# Designing an antibody Fv against a nuclear transport factor 2 family protein

The target is a bacterial nuclear transport factor 2 family protein.

Target sequence: MISRKAGDRFAREWEASWNSHDIDRIIGHYAEDVVLVSPIAGELLGDPEVRGIEPVRQYFTKGLQAYPDLRFEVLDVLCGVDSIVLHYVNQNGTRASEFMQLDPEGKVVRMVAHYSDTERGV

Starting Fv, numbered sequentially along each chain: VH: EVQLVESGGGLVQPGGSLRLSCAASGFTLSSRFIHWVRQAPGKGLEWVASIRPSINSTSYADSVKGRFTISADTSKNTAYLQMNSLRAEDTAVYYCARSGRSGRYDPFFPLIGAFDYWGQGTLVTVSS VL: DIQMTQSPSSLSASVGDRVTITCRASQSVGKFFAWYQQKPGKAPKLLIYSATSLQSGVPSRFSGSRSGTDFTLTISSLQPEDFATYYCQQRLLHPLTFGQGTKVEIK

The two are predicted to dock like this:
């Protein structure tokens, strides 16, 4: 089971990496064979799964370009056997929860994004 | 009825300034993105600036950065474009438009909606 | 920056013709894409949002499609009121960008 201390450390570093907007620091949290599952990837790429570190790097880079003022605040961390759930909010008050399965080195091998329902646009 | 009404256009000399207004009705300005789009005579559409008033998030085209400032006064339900150091190439009809979010909200992408309502435009002429 | 390249720049067609206008994005924009119609002296009007969805109040003769980075606006039977300039737009990344326009003229 991942300890609360280890989960908190991961969450603080994950938050700091994203808030630095440094893609290399962000990617350092993810394994070479990572799989990211996101609803927006389905809309953007035609596939909700982004497989492998280089496709994930490119996907995250698009997010940073689309959102130059992006800031996250982690609200809670829930720890499982070999996974965590991060609950966080962005600078606009948009909430998300992400299931993250970690390898023995503490890197994300699978991430499944969960969003609250929000206002629909045209 | 959703409506956007631009005002403040006119004739100005190079190096001069103008402030454009975009008065919104039929919706709350803070619930949307507001955009300025310009069109030089006989030319296509060019995005100029955007604001999300709820968080005062702004963005600008490179051609206007440092010279133009987009802002919003949510108490008056009105957006503004302050244009300084005007140049001849800024001559255009200036439209304001709104958009919202499209689809499910993603914390990584702003998900700017299509521009579903436009004002009728205000002409800015920069000439000696 | 994402470049939006429309084709053709202009066309002439007769009432009743099927008209097709294309727009290519320089990189993937997914469904963050729209078509606008602009008549002389008027503001642009939204026709198609999310690449394929018809805006309320737009006649059913208009349709949009997407294949990868290629987008198509089709007018199935051209009407006199469809004489206008048509613009594509991407809204995924800043700067937000429009195509250069396609002017549709009636023969």
């Amino acid at each position: 089971m991942i300890s609360r201390k280890a989960g908190d450390r991961f969450a603080r570093e994950w938050e700091a990496s994203w808030n630095s907007h440094d893609i290399d620091r962000i990617i350092g949290h993810y394994a070479e064979d990572v799989v990211l599952v996101s609803p927006i990837a389905g809309e953007l790429l035609g596939d909700p799964e982004v497989r492998g570190i280089e496709p994930v790097r490119q996907y995250f880079t698009k997010g940073l370009q689309a959102y130059p003022d992006l800031r996250f605040e982690v609200l809670d961390v829930l720890c499982g056997v070999d996974s965590i759930v991060l609950h966080y909010v962005n600078q606009n008050g948009t909430r998300a929860s992400e299931f993250m399965q970690l390898d023995p080195e503490g890197k994300v091998v699978r991430m499944v994004a969960h969003y609250s329902d929000t206002e629909r646009g045209v | 009825e959703v409506q956007l009404v631009e005002s403040g256009g006119g004739l100005v000399q190079p190096g001069g300034s103008l402030r454009l207004s975009c008065a919104a009705s039929g919706f709350t300005l803070s619930s949307r993105f507001i955009h300025w789009v310009r069109q030089a005579p006989g030319k296509g559409l060019e995005w100029v600036a955007s604001i999300r008033p709820s968080i005062n998030s702004t963005s600008y085209a490179d051609s206007v950065k440092g010279r133009f400032t987009i802002s919003a006064d949510t108490s008056k339900n009105t957006a503004y474009l302050q244009m300084n150091s005007l140049r001849a190439e800024d001559t255009a009809v200036y439209y304001c438009a709104r958009s919202g979010r499209s689809g499910r909200y993603d914390p990584f992408f702003p998900l700017i909606g299509a521009f579903d309502y436009w004002g009728q435009g205000t002409l800015v002429t920069v000439s000696s | 920056d994402i470049q939006m390249t429309q084709s053709p720049s202009s066309l002439s067609a007769s009432v009743g013709d099927r008209v097709t206008i294309t727009c290519r994005a320089s990189q993937s924009v997914g469904k963050f894409f729209a078509w606008y119609q602009q008549k002389p002296g008027k503001a642009p009007k939204l026709l198609i949002y999310s690449a394929t969805s018809l805006q309320s109040g737009v006649p059913s003769r208009f349709s949009g499609s997407r294949s990868g980075t290629d987008f198509t606006l089709t007018i199935s039977s051209l009407q006199p009121e469809d004489f206008a300039t048509y613009y594509c737009q991407q809204r995924l990344l800043h700067p937000l960008t429009f195509g250069q326009g396609t002017k549709v003229e009636i023969k």

Every structure and outcome here is computed, with nothing measured in a laboratory.

## The first loop of each chain

What happens when heavy-chain S31N and light-chain F32H enter the starting design, whose position on the target is uncertain? The pair is a predicted loss, and no reliable pose emerges to explain why. The parent sequence, meaning the best design so far, stays as it is.

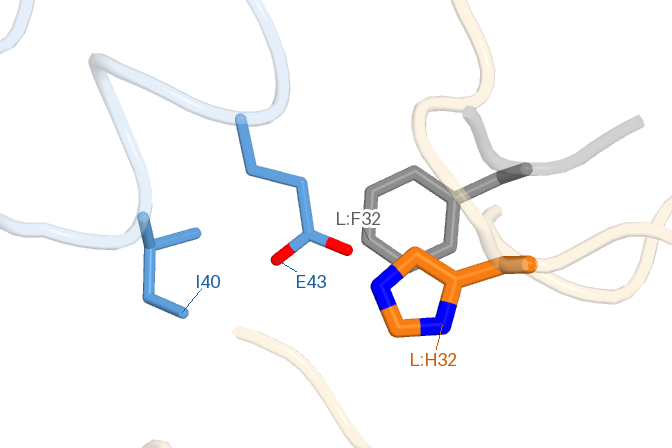
Light-chain F32H is shown with the old side chain in gray, the new one in orange, and target I40 and E43 in blue. The close-ups each come from a single predicted structure, whose polar contacts are dashed; only those that persist from model to model count as bonds in the text.

How does heavy-chain S31N fare alone? The calculation is indifferent, the placement remains uncertain, and the swap is dropped. This suggests that the previous loss involves light-chain F32H, alone or in combination.

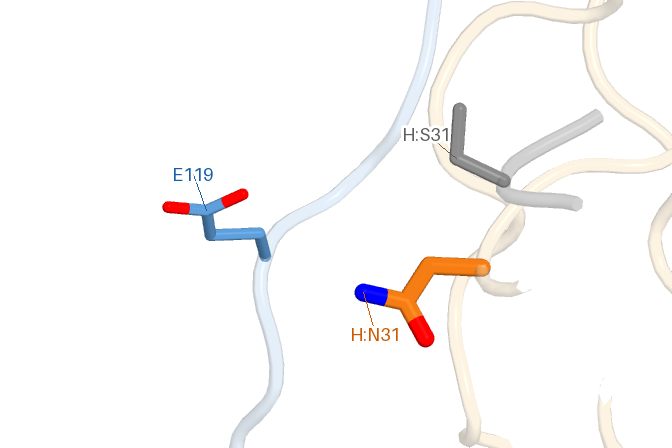
Heavy-chain S31N is shown with target E119.

Does it matter if light-chain S28T adds a methyl group to CDR-L1? The swap is a predicted gain and joins the parent sequence. The Fv now has a credible pose, with light-chain T28 against target L44 and a backbone hydrogen bond to target K62. The methyl plausibly gives the leucine a little more nonpolar surface to meet.

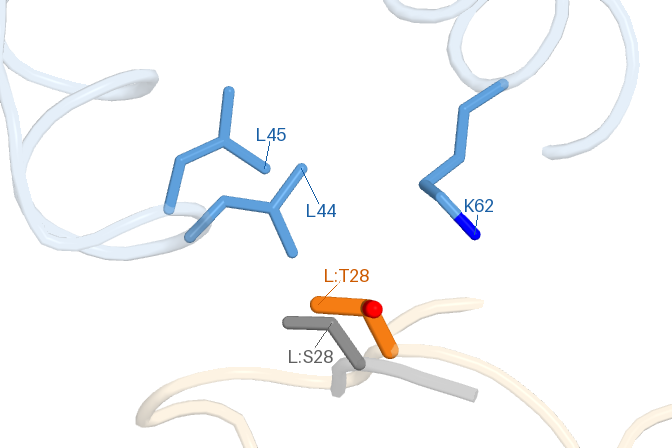
Light-chain S28T is shown with target L44, L45 and K62.

## The third loops

Light-chain L93 rests against target Q65 and A66, so what follows from shortening it with L93V? This swap is expected to reduce affinity and is set aside. The pose becomes uncertain again, perhaps because valine, which branches close to the backbone, cannot reach this helical surface.

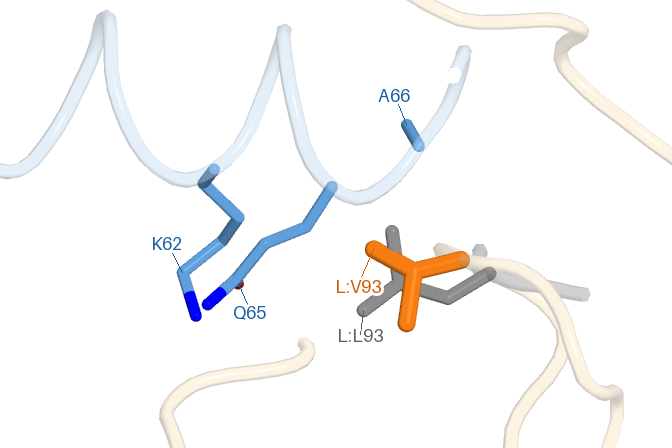
Light-chain L93V is shown with target K62, Q65 and A66.

What about heavy-chain P107A, where the proline touches target F72, Y88, A96 and Y115 and has a backbone hydrogen bond to target N90? The calculation favors alanine, which is carried forward. It keeps the links to target N90 and Y115 and meets target T94.

Nearby, heavy-chain Y105 gains packing against target I40 and E43, while heavy-chain D106 trades target I40 and Y115 for a backbone hydrogen bond to target N90. Removing the proline ring may let CDR-H3 settle better as a whole, even though this position touches less of the target.

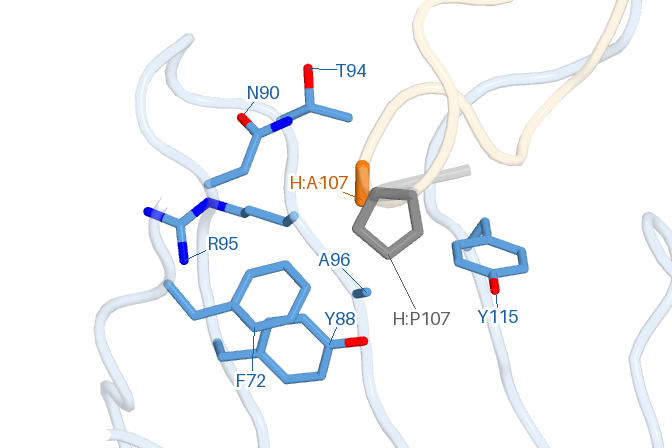
Heavy-chain P107A is shown with target F72, Y88, N90, T94, A96 and Y115.

## CDR-H3 and the loops around it

Heavy-chain R52 only grazes target N92, so what would you expect of R52Y? The result is a large predicted loss, and arginine stays. The variant cannot be placed reliably. So faint a contact does not explain the effect, though a rigid ring might disturb the neighboring loops.

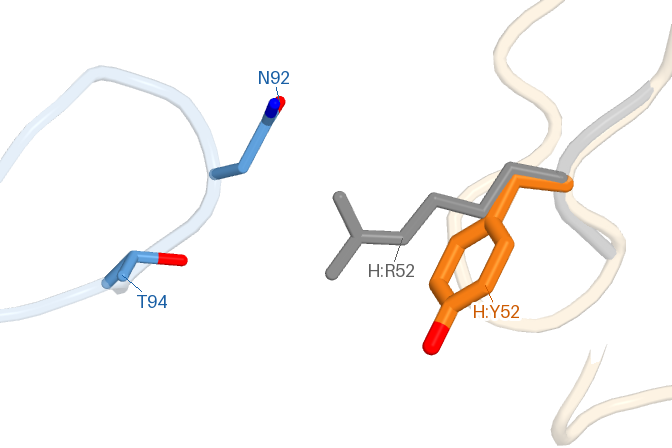
Heavy-chain R52Y is laid onto the earlier design's pose, with target N92 and T94.

Light-chain G30 brushes target E43 and L44, and light-chain F32 lies against both. How do G30S and F32L fare together? They are strongly disfavored by the calculation, and neither is kept. No dependable pose remains. Serine may restrict a backbone shape that glycine allows, or leucine may fit poorly, but this trial cannot separate the two.

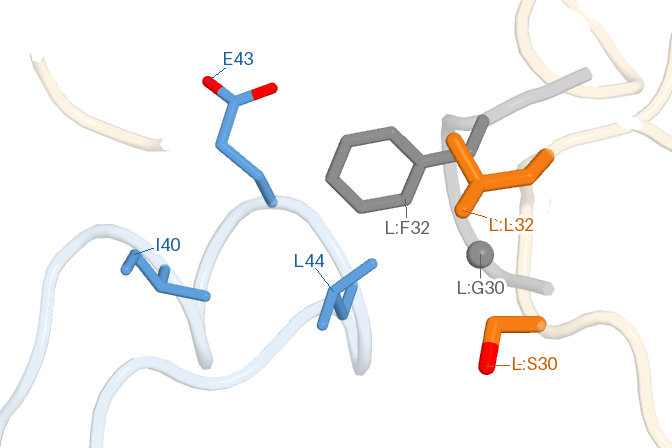
Light-chain G30S and F32L are shown with target I40, E43 and L44.

What comes of pairing light-chain R91Y and L93M, when the arginine skims target V122 and the leucine meets target Q65 and A66? The pair is predicted to be helpful, and both swaps enter the parent sequence. The tyrosine has no consistent target contact, while the methionine keeps the leucine's partners. Flexible methionine may fit the helix better, or tyrosine may support the loops from within, so neither can take sole credit.

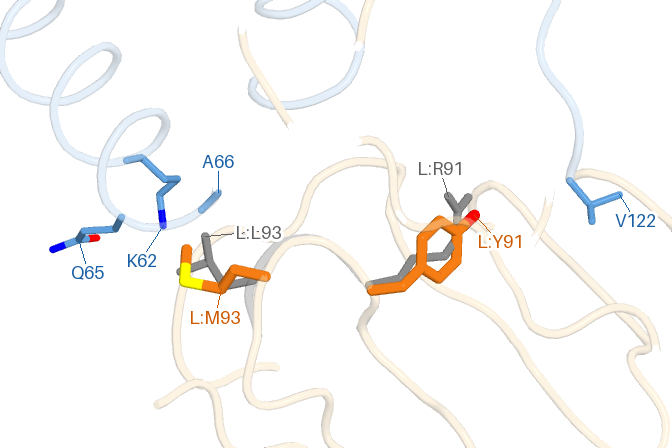
Light-chain R91Y and L93M are shown with target K62, Q65, A66 and V122.

In this parent sequence, heavy-chain R52 lightly touches target Y67 and N92. What does R52Y do here? It is again computed to be highly unfavorable and is discarded. The tyrosine finds no lasting partner on the target, and heavy-chain R104 loses its packing against target D117, hinting at an indirect effect on CDR-H3.

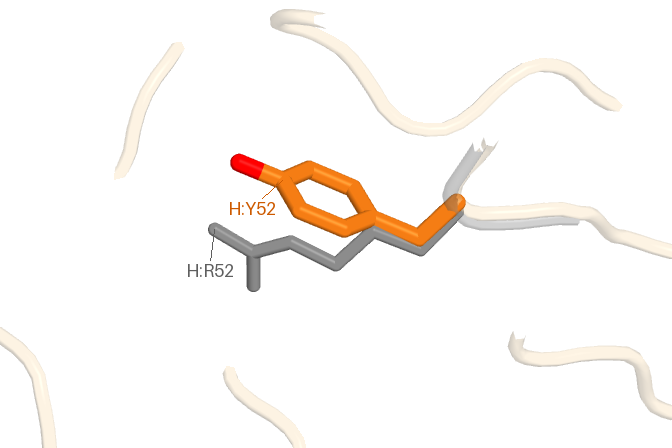
Heavy-chain R52Y is shown with the old binder laid onto the new pose and no target residue near enough to draw.

Heavy-chain I55 leans on target N92, while heavy-chain R104 lies along target Y115, S116 and D117 and hydrogen-bonds to that serine. What if I55S and R104F are made together? Predicted affinity hardly moves, so the parent sequence stands.

The new serine touches and hydrogen-bonds to target N92, and the phenylalanine meets target P39, I40 and E43. Meanwhile, heavy-chain Y105 gives up target P39 and I40 and gains target D117, and heavy-chain D106 loses a backbone hydrogen bond to target Y67. With one aromatic ring taking over another's patch, gains and losses may simply cancel.

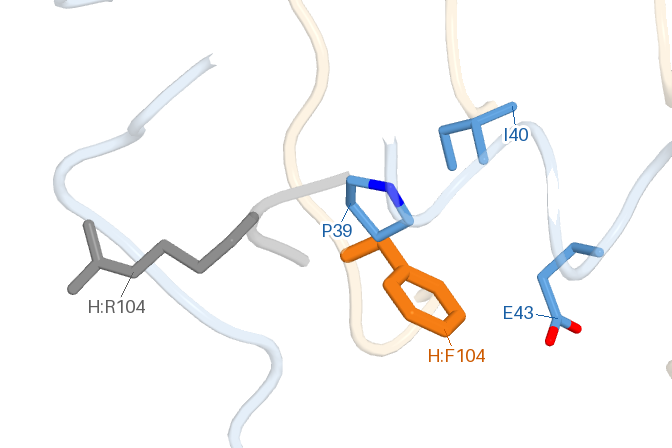
Heavy-chain R104F is shown with target P39, I40 and E43, with the old binder laid onto the new pose.

## The light chain against the target's helices

What does the reversal T28S do, given that light-chain T28 touches target L44 and has a backbone hydrogen bond to target K62? It is predicted to be harmful, so threonine remains. Serine keeps the hydrogen bond but loses the leucine contact, and new packing between heavy-chain F108 and target I40 apparently does not compensate. Serine seems to offer too little side chain here.

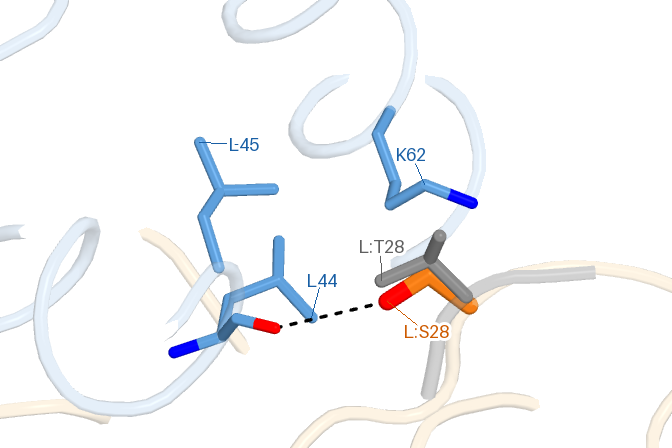
Light-chain T28S is shown with target L44, L45 and K62.

Light-chain K31 shares a backbone-to-backbone hydrogen bond with target E43. How does K31N compare? It is predicted to be harmless but brings no advantage and is not adopted. Asparagine makes the same bond, presumably because main-chain atoms supply it.

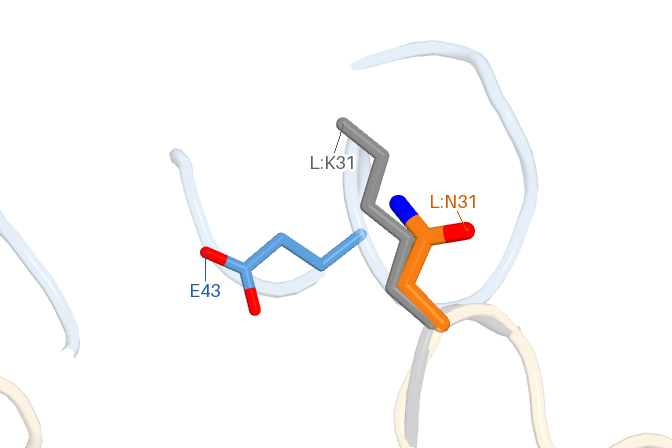
Light-chain K31N is shown with target E43.

And light-chain F32P, which replaces the aromatic ring lying against target E43 and L44? This swap is expected to enhance affinity and is kept. Proline still touches target L44. Light-chain K31 now also packs against that leucine and moves its backbone hydrogen bond there from target E43. Light-chain L92 loses packing against target L44, as does heavy-chain D116 against target V122.

Proline may hold CDR-L1 in a shape that suits the end of this helix. Histidine and leucine would impose no such constraint, although each appears only alongside another swap.

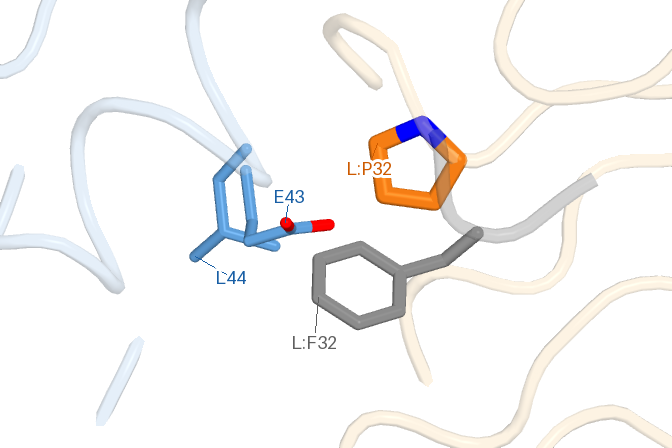
Light-chain F32P is shown with target E43 and L44.

Light-chain L92 now only skims target L44, K62 and A66, while light-chain M93 sits against target Q65 and A66. What happens when L92Q and M93S make both polar? The pair brings a large predicted loss and is rejected. The pose is no longer trustworthy. CDR-L3 may need nonpolar bulk, as the earlier valine result also suggests, but either swap could be responsible.

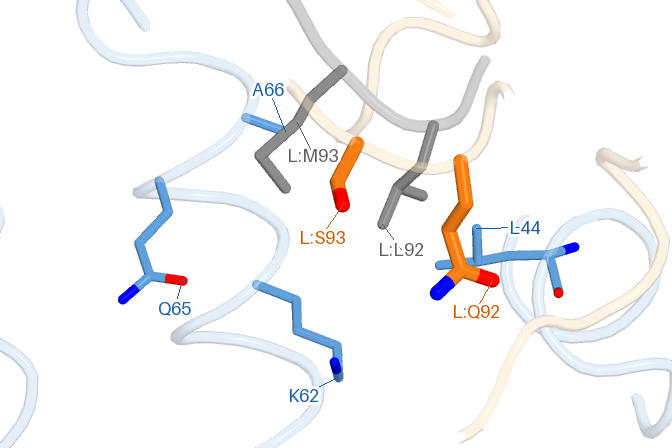
Light-chain L92Q and M93S are shown with target L44, K62, Q65 and A66.

What of light-chain T28Q, now that the threonine's only contact is its backbone hydrogen bond to target K62? The calculation finds little difference, and threonine is retained. Glutamine preserves the bond, suggesting that the position has room for a longer side chain in this setting.

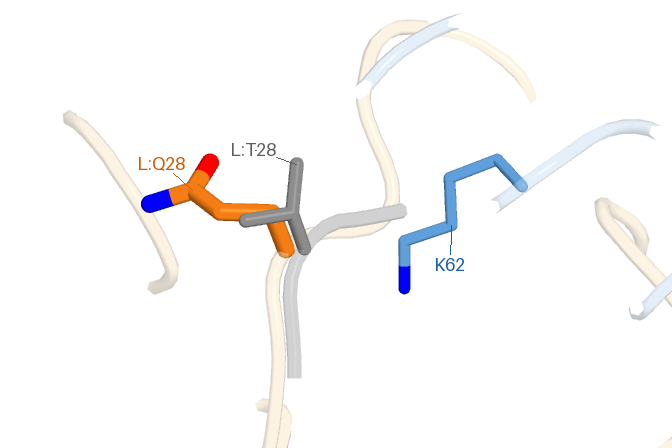
Light-chain T28Q is shown with target K62.

## The whole interface

The best design carries heavy-chain P107A and light-chain S28T, F32P, R91Y and L93M. It is a large predicted gain over the start, and its interface is modelled with confidence.

Final design: VH: EVQLVESGGGLVQPGGSLRLSCAASGFTLSSRFIHWVRQAPGKGLEWVASIRPSINSTSYADSVKGRFTISADTSKNTAYLQMNSLRAEDTAVYYCARSGRSGRYDAFFPLIGAFDYWGQGTLVTVSS VL: DIQMTQSPSSLSASVGDRVTITCRASQTVGKPFAWYQQKPGKAPKLLIYSATSLQSGVPSRFSGSRSGTDFTLTISSLQPEDFATYYCQQYLMHPLTFGQGTKVEIK

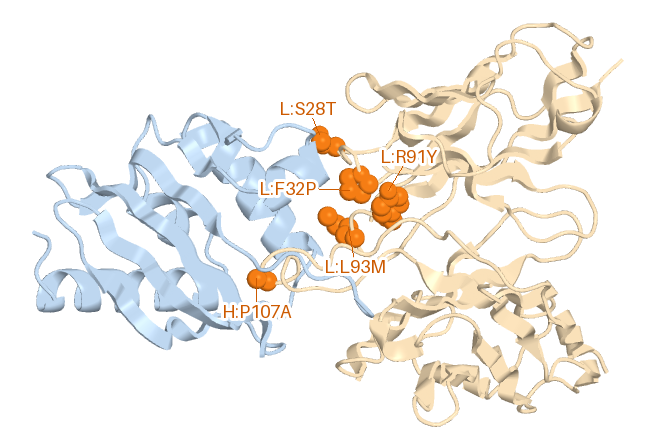
The final complex is shown with the target in pale blue, the binder in pale orange, and side chains that differ from the start as orange spheres.

The predictions favor an interface built around an aromatic CDR-H3. Heavy-chain F108 nestles among target W18, Y59, F60, G63 and L70, and heavy-chain F109 spans target I40, L44, K62, G63 and A66. Heavy-chain Y105 covers target P39, I40 and Y115 through D117, while heavy-chain P110 meets target A66 and Y67. These roles rest on modelled contacts alone, since no trial swaps those residues. Alanine is preferred to proline at heavy-chain 107, where it joins heavy-chain D106 in backbone hydrogen bonding to target N90.

On the light chain, the predictions favor proline at 32 against target L44, threonine or glutamine rather than serine at 28, and a long nonpolar side chain at 93 against target Q65 and A66, best seen as methionine paired with light-chain Y91. Light-chain 31 bonds through its backbone and tolerates asparagine where tested.

The calculations argue against tyrosine at heavy-chain 52, valine at light-chain 93, and the light-chain pairs G30S with F32L and L92Q with M93S. Even a residue that scarcely reaches this target can be costly to replace in the predictions.